# Mutating a minibinder against a type II haloacid dehalogenase

The binder covers an exposed strand near the N-terminus of a type II haloacid dehalogenase from Pseudomonadota, along with the helices and loops on either side. The starting design has 68 residues. Its third strand pairs with the target strand, while its other strands and its helix cover the flanks.

Target: MLHSPKIKVLAFDISGTVVDWHSSIVQEVERLALNIDTNQFTLDWRAGYRPAMDQVLSGQQPWTSIDDIHRLILDELLVKYQISTLSEAQKNDLNFIWHRLNPWPDTVAALNQLKQDYIICTLSNGNIHLLIDLAKYAKLPWDTIFSAENFKAYKPSPKTYLGVADFLNIAPN

Starting binder: MRSWRLRRFVLRAPDRPFVVYVLVFENPNGDSNAILIISAADDDDDPEIEDFDEDPVDFVLRRILAVL

This is the structural model for those sequences.
Amino acid sequence: MLHSPKIKVLAFDISGTVVDWHSSIVQEVERLALNIDTNQFTLDWRAGYRPAMDQVLSGQQPWTSIDDIHRLILDELLVKYQISTLSEAQKNDLNFIWHRLNPWPDTVAALNQLKQDYIICTLSNGNIHLLIDLAKYAKLPWDTIFSAENFKAYKPSPKTYLGVADFLNIAPN
Amino acid sequence: MRSWRLRRFVLRAPDRPFVVYVLVFENPNGDSNAILIISAADDDDDPEIEDFDEDPVDFVLRRILAVL
Repeated sequence: MLHSPKIKVLAFDISGTVVDWHSSIVQEVERLALNIDTNQFTLDWRAGYRPAMDQVLSGQQPWTSIDDIHRLILDELLVKYQISTLSEAQKNDLNFIWHRLNPWPDTVAALNQLKQDYIICTLSNGNIHLLIDLAKYAKLPWDTIFSAENFKAYKPSPKTYLGVADFLNIAPN
Repeated sequence: MRSWRLRRFVLRAPDRPFVVYVLVFENPNGDSNAILIISAADDDDDPEIEDFDEDPVDFVLRRILAVL
């Protein structure tokens, strides 16, 4: 085949793709003994981020990091679930559960195999601090980390995809 | 501007399906390079794209499946 593209880079999303966010968060929230449906709480937390990102994408809301979006949703959920016992420090710590997500059992081994032949990196809507903490926690062997924050645009904006190509010199002029 | 196109594929693993976006760049010398962007298939707002049918992409996708 004369037009087969040479694949140089594998850029991964994070939540659901390389980490099990659902089980990880359920386990952490259950340890707080809040007497709530932790499964539903976790699903509600995840469900809130798409509408918030859409407001950023549409320009209805200024650029807001995923850590901050997670906190906005958390504050709403604490009201919804009638959780009034957490201090500000405890709310901040709870919000950092997203920095401590377990990889799927196959993820690290798979990434190490793929790294032998490809540049492996993130391209995630998560902010850079979140992605660094998560890579350290889950031992994810990225060659580099790219975030929507690097481009001040969320996926699926072409700015993110083209930005990765520019940084990695995939299609030089 | 450089020439590029975006293709979307669904990769059905038993436990968690993936969506793969293939961003293809045409180089001045006539060959091409690609970036694969891999995400969970439950992100449902992505643009519609062609079904999976290219040999080099198929090879990489099968390799991802074999290690996941």

All structures and outcomes here are predictions, and real binding may differ. Each round mutates the incumbent, the best design so far, and is compared with it.

## Round 1: A34W

Binder A34, in the third strand, touches target P5 and I7 and makes backbone hydrogen bonds with K6 and K8. The mutant scores far below the incumbent and is dropped. It cannot be placed reliably on the target, perhaps because the indole crowds the strand pairing.

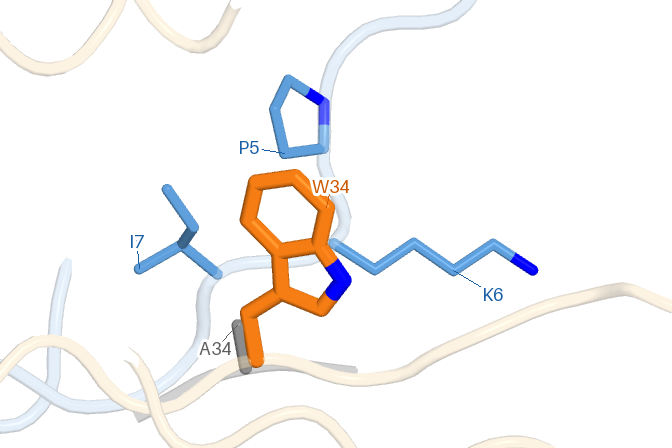
A34W near target P5, K6 and I7, with the old side chain gray, the new one orange and target residues blue. These views use one predicted model apiece and draw its polar contacts as dashes; a bond that most other predictions lack is treated as absent in the text.

## Round 2: R16L

Binder loop residue R16 lies against target W104, forms a salt bridge with D106 and hydrogen-bonds to the T17 backbone. Leucine scores far below arginine and is rejected. The binding mode becomes uncertain, plausibly because leucine offers neither the charge nor the side-chain hydrogen bonds.

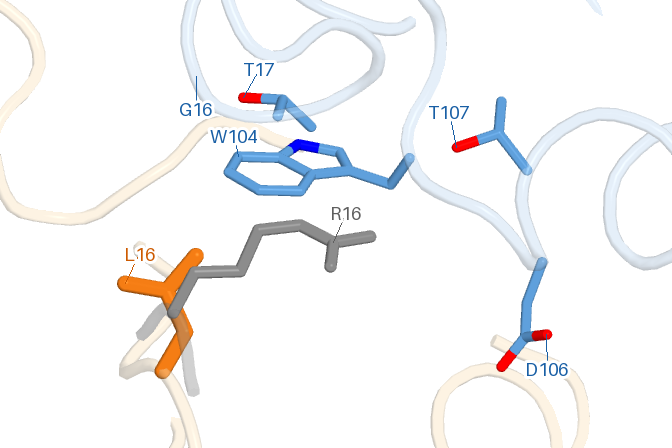
R16L beside target T17, W104 and D106.

## Round 3: D43P

Binder D43, in a loop, has no lasting contact with the target. The mutant scores level with the incumbent, which stays. Proline makes no steady contact either, which probably explains the indifference.

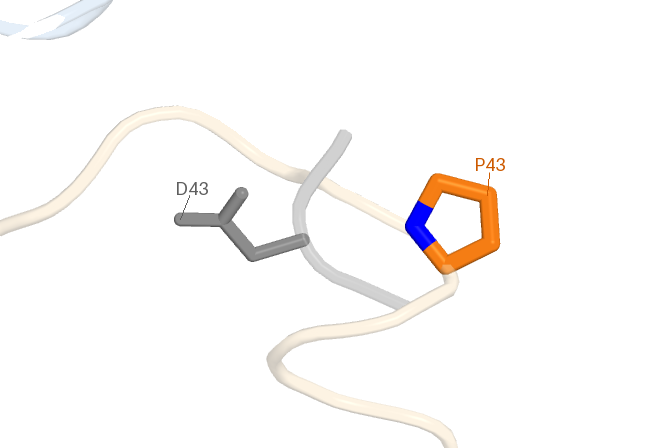
D43P, with the old binder superposed on the new pose and no target residue near enough to draw.

## Round 4: A40K/D43E

Binder A40, in the third strand, touches target G16 and hydrogen-bonds through its backbone to T17, while D43 is uninvolved. The pair scores below the incumbent and is discarded. No dependable pose emerges. Lysine may be too long for this close approach, though its effect is not isolated.

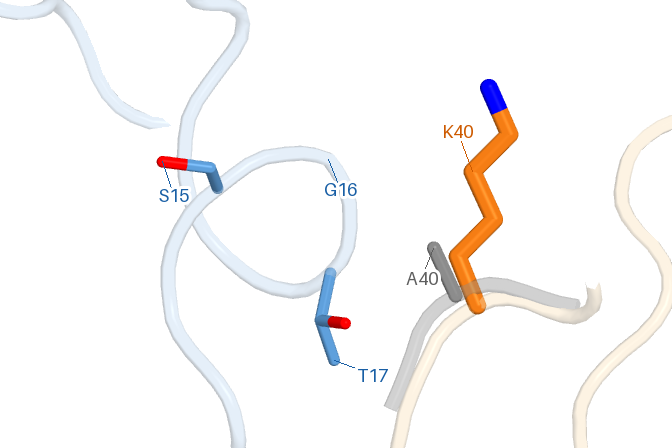
A40K near target S15, G16 and T17.

## Round 5: N33D

Binder N33, in the third strand, rests against target K8 and hydrogen-bonds to the I170 backbone. Aspartate scores above asparagine, and this design becomes the incumbent. D33 trades the hydrogen bond for a salt bridge with K8, and binder R2 gains a backbone hydrogen bond to target N173. Pairing the lysine's charge is the likely benefit.

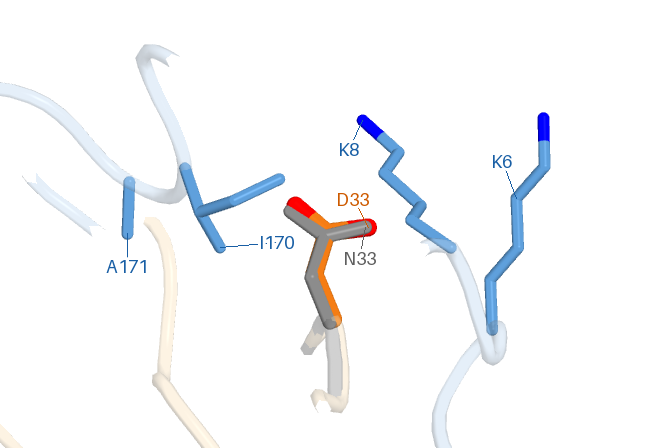
N33D among target K6, K8, I170 and A171.

## Round 6: I37K/S39Y

In the binder's third strand, I37 contacts target L123 and Y161, and S39 touches D13. Together the mutations score far below the incumbent, and neither is kept. The complex is no longer predicted with confidence. A charge among hydrophobic neighbors or a bulky ring beside D13 could be responsible.

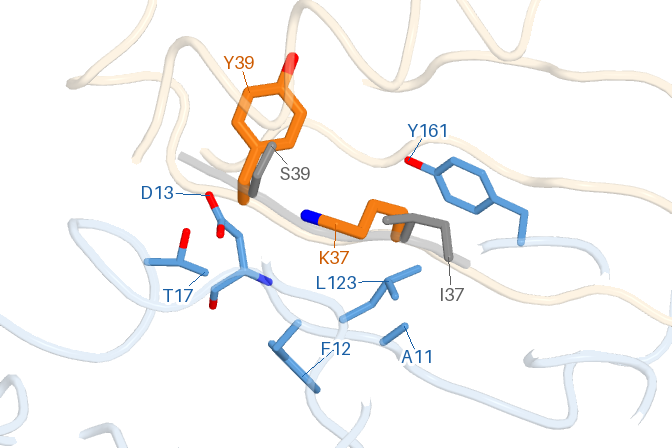
I37K/S39Y near target D13, L123 and Y161.

## Round 7: A34F

Binder A34 lies against target P5 and I7, its backbone paired with K6 and K8. The phenylalanine variant scores below the incumbent and is set aside. F34 keeps the pairing and touches K6 and I7, but it and binder V24 and S32 all lose target P5. As with tryptophan, a large ring seems to displace the target's N-terminal segment.

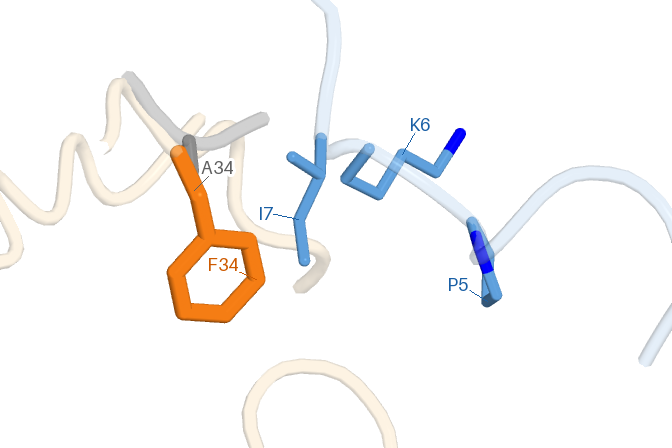
A34F beside target P5, K6 and I7.

## Round 8: S32Y

Binder S32, early in the third strand, touches target P5 and pairs its backbone with K6. Tyrosine scores about the same and is not adopted. Its contacts match serine's, so the ring apparently finds nothing more to hold.

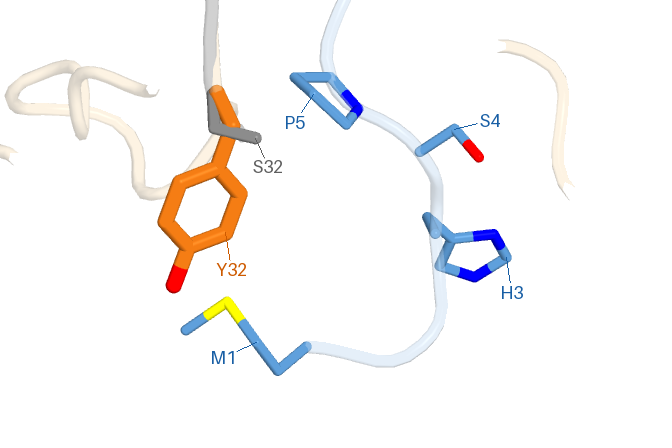
S32Y near target H3, S4 and P5.

## Round 9: E54N/L68F

Binder loop residue E54 has no steady target partner, and the C-terminal L68 touches target A110. The double mutant scores above the incumbent and replaces it. N54 remains out of contact, whereas F68 reaches target F12 as well as A110. Binder V67 gains target Q113, although binder D15 now sits near the like-charged target D106. Aromatic packing between the target's strand and helix is a plausible gain, but the mutations are not tested separately.

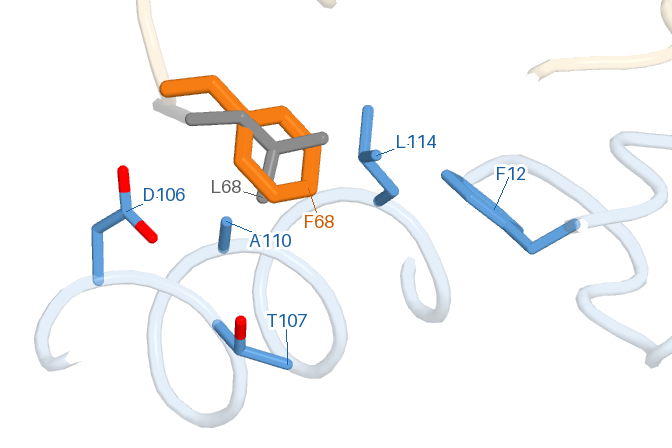
L68F among target F12, A110 and L114.

## Round 10: I35L

Binder I35, in the third strand, fits against target V9, V164, A165 and I170. Leucine scores on a par with it, so isoleucine remains. L35 touches only V9 and V164, suggesting that this hydrophobic patch tolerates a looser fit.

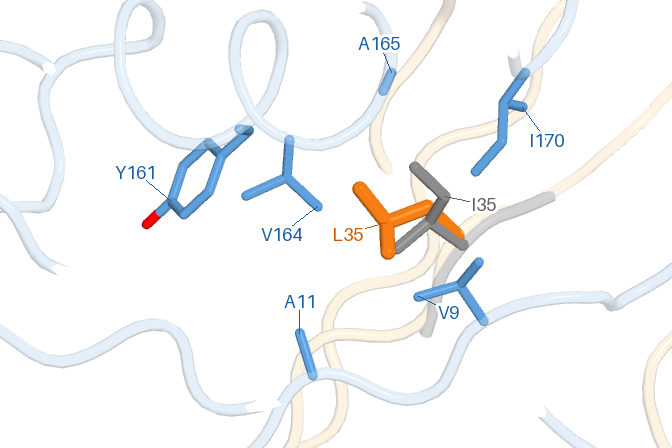
I35L facing target V9, V164, A165 and I170.

## Round 11: L36A/V60Q

Binder L36 contacts target I7 and L10 and pairs its backbone with V9 and A11. V60, on the binder helix, touches target I7 and Y118. This combination scores above the incumbent, and both mutations are carried forward. A36 keeps only the backbone pairing, while Q60 touches I7 and hydrogen-bonds to the backbone of P5 and I7. Binder R63 loses its bonds to target Q113 and D117. The glutamine may secure the target's N-terminal loop, with alanine making room, but their contributions cannot be separated.

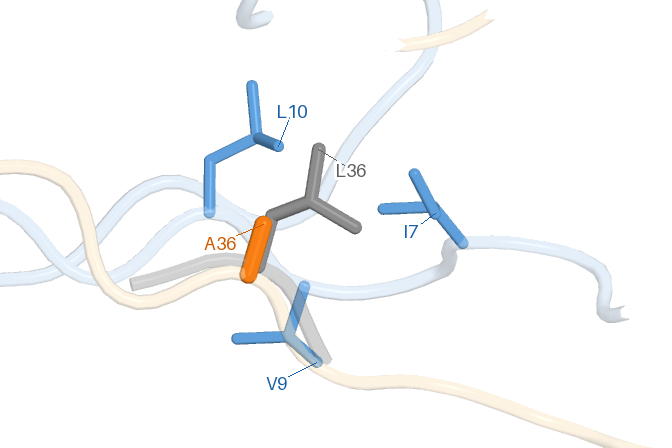
L36A beside target I7, V9 and L10.

## Round 12: V67Y

Near the end of the binder helix, V67 meets target A110, Q113 and L114. The mutant scores much like the incumbent and is not retained. Tyrosine meets the same residues, so its extra bulk seems to be accommodated without benefit.

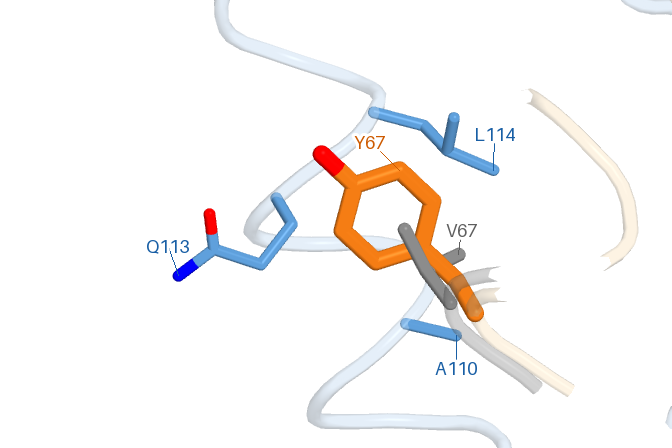
V67Y against target A110, Q113 and L114.

## Round 13: V24W/I35F

Binder V24, in the second strand, touches target P5, and I35 contacts V9, V164, A165 and I170. The pair scores even with the incumbent, which stands. Both rings keep those partners. F35 adds target Y161, but binder L6 and L23 lose it, so the gain may be offset.

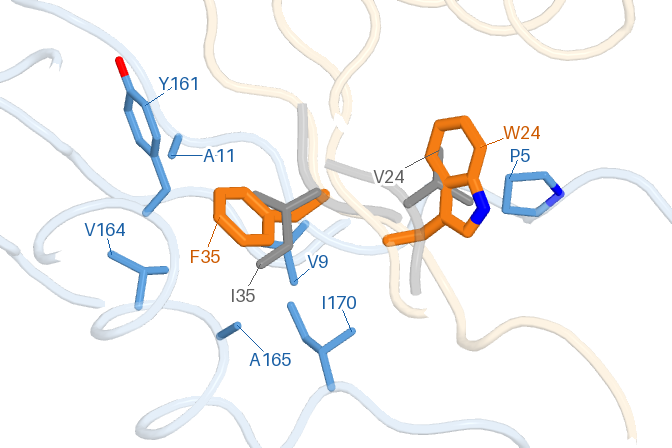
V24W/I35F near target P5, V9, Y161 and V164.

## Round 14: A40P/V67I

Binder A40 touches target G16 and T17, with a backbone hydrogen bond to the latter, and V67 contacts A110, Q113 and L114. The result scores below the incumbent and is abandoned. I67 keeps valine's partners. P40 touches D13 and G16 but loses T17, and binder S39 loses D13. Proline lacks a backbone NH and may disrupt the end of the strand, though isoleucine could also contribute.

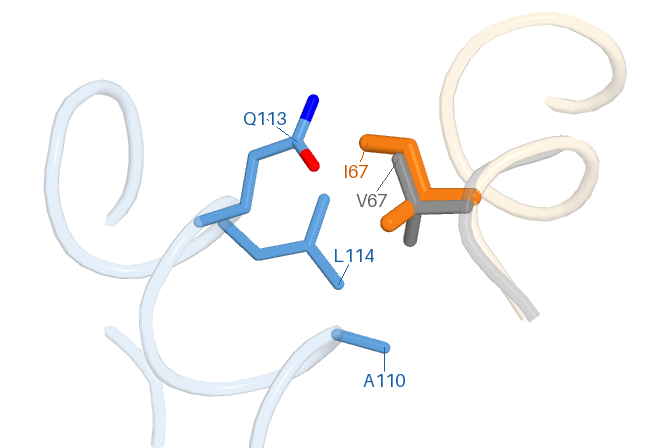
V67I beside target A110, Q113 and L114.

## Round 15: I37Y/I64F

Binder I37 touches target Y161, and I64, on the helix, contacts I7, L10, L114 and Y118. With both made aromatic, the design scores below the incumbent and is dropped. Y37 adds A11, L123, V164 and a hydrogen bond to the Y161 backbone, while F64 exchanges I7 and Y118 for F12. Despite the added contacts, one or both rings may strain the fit.

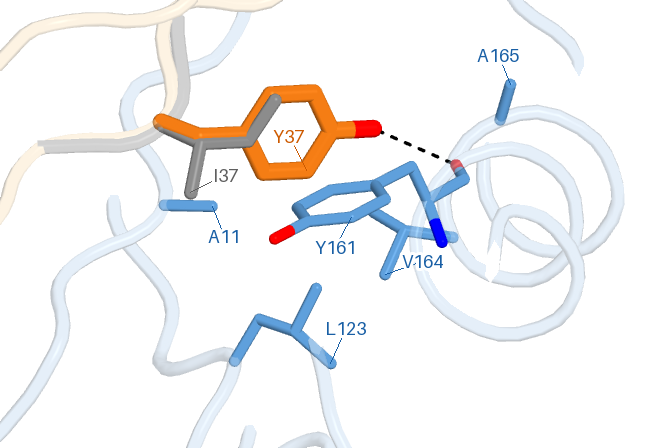
I37Y among target A11, L123, Y161 and V164.

## Round 16: F25W/P56D

Binder F25, in the second strand, covers target L162, A165, I170 and A171, and the helix residue P56 touches S4. The variant scores below the incumbent and is rejected. D56 still touches S4, but W25 has no lasting target contact, and binder I35 loses target V164. Losing this hydrophobic cover is the likelier cause, although aspartate is not excluded.

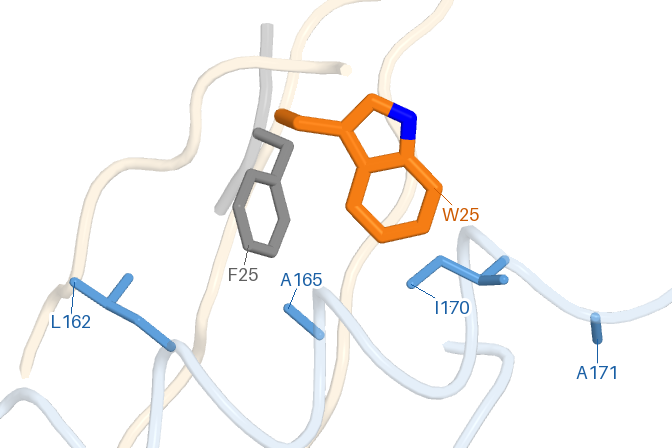
F25W near target L162, A165, I170 and A171.

## Round 17: S32F

Binder S32 lies against target P5, its backbone bonded to K6. Phenylalanine scores no differently and is not taken up. Like tyrosine, it reproduces serine's contacts, suggesting that the backbone matters most here.

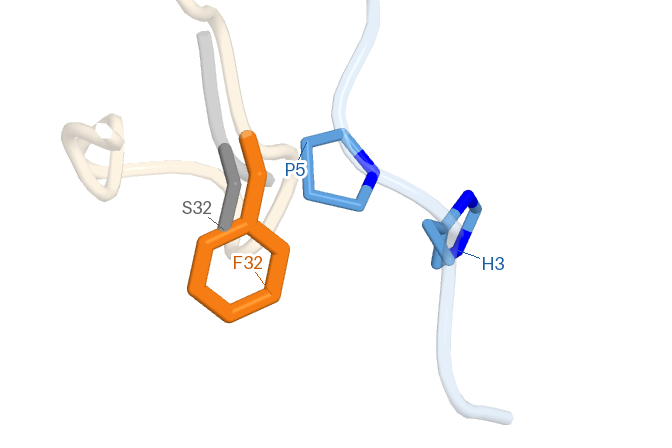
S32F near target H3 and P5.

## Round 18: V57A/V67I

On the binder helix, V57 touches target P5, and V67 meets A110, Q113 and L114. These mutations score below the incumbent and are discarded. Both positions keep their partners, but binder R16 loses its salt bridge with target D106, and binder I64 loses target I7. The local contacts do not explain the drop. V67I appears in both this pair and that of round 14, but is never tested alone.

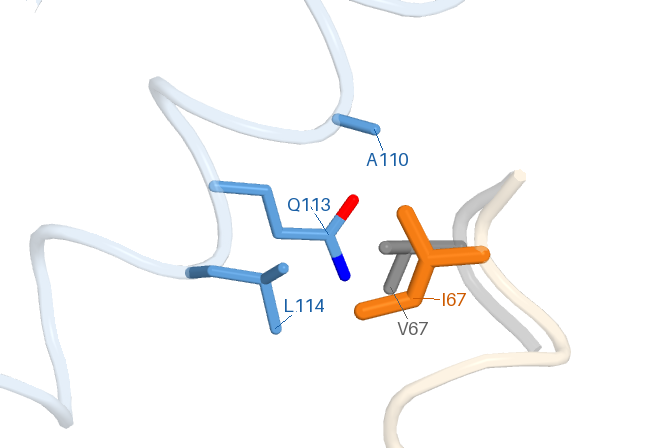
V67I facing target A110, Q113 and L114.

## The final design

The best design, from round 11, carries N33D/L36A/E54N/V60Q/L68F. It scores far above the start, and its interface is predicted with confidence.

Final binder: MRSWRLRRFVLRAPDRPFVVYVLVFENPNGDSDAIAIISAADDDDDPEIEDFDNDPVDFQLRRILAVF

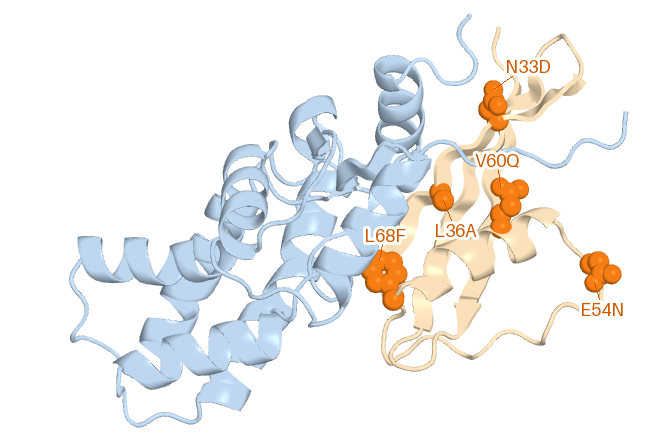
The final complex, with the target pale blue, the binder pale orange and side chains that differ from the start as orange spheres.

## What the target wants

The predictions favor a binder strand whose residues 32, 34, 36 and 38 pair their backbones with the target between K6 and D13. They prefer a small side chain at binder position 34, aspartate at 33 opposite target K8, and arginine at 16 opposite D106.

On the flanks, the favored design places binder F25, I35 and I37 over the target's Y161–A171 surface, and I64 and F68 toward F12, A110 and L114. Binder Q60 bonds to the target's N-terminal backbone. Support for Q60 and F68 comes only from paired mutations. Position 35 accepts several hydrophobic side chains, and rings at 32 or 67 bring no predicted gain.

The predictions argue against aromatics at binder position 34 and against replacing R16 with leucine. Less certainly, because each comes with a second mutation, they disfavor tryptophan at 25, lysine or tyrosine at 37, tyrosine at 39, lysine or proline at 40, phenylalanine at 64 and isoleucine at 67.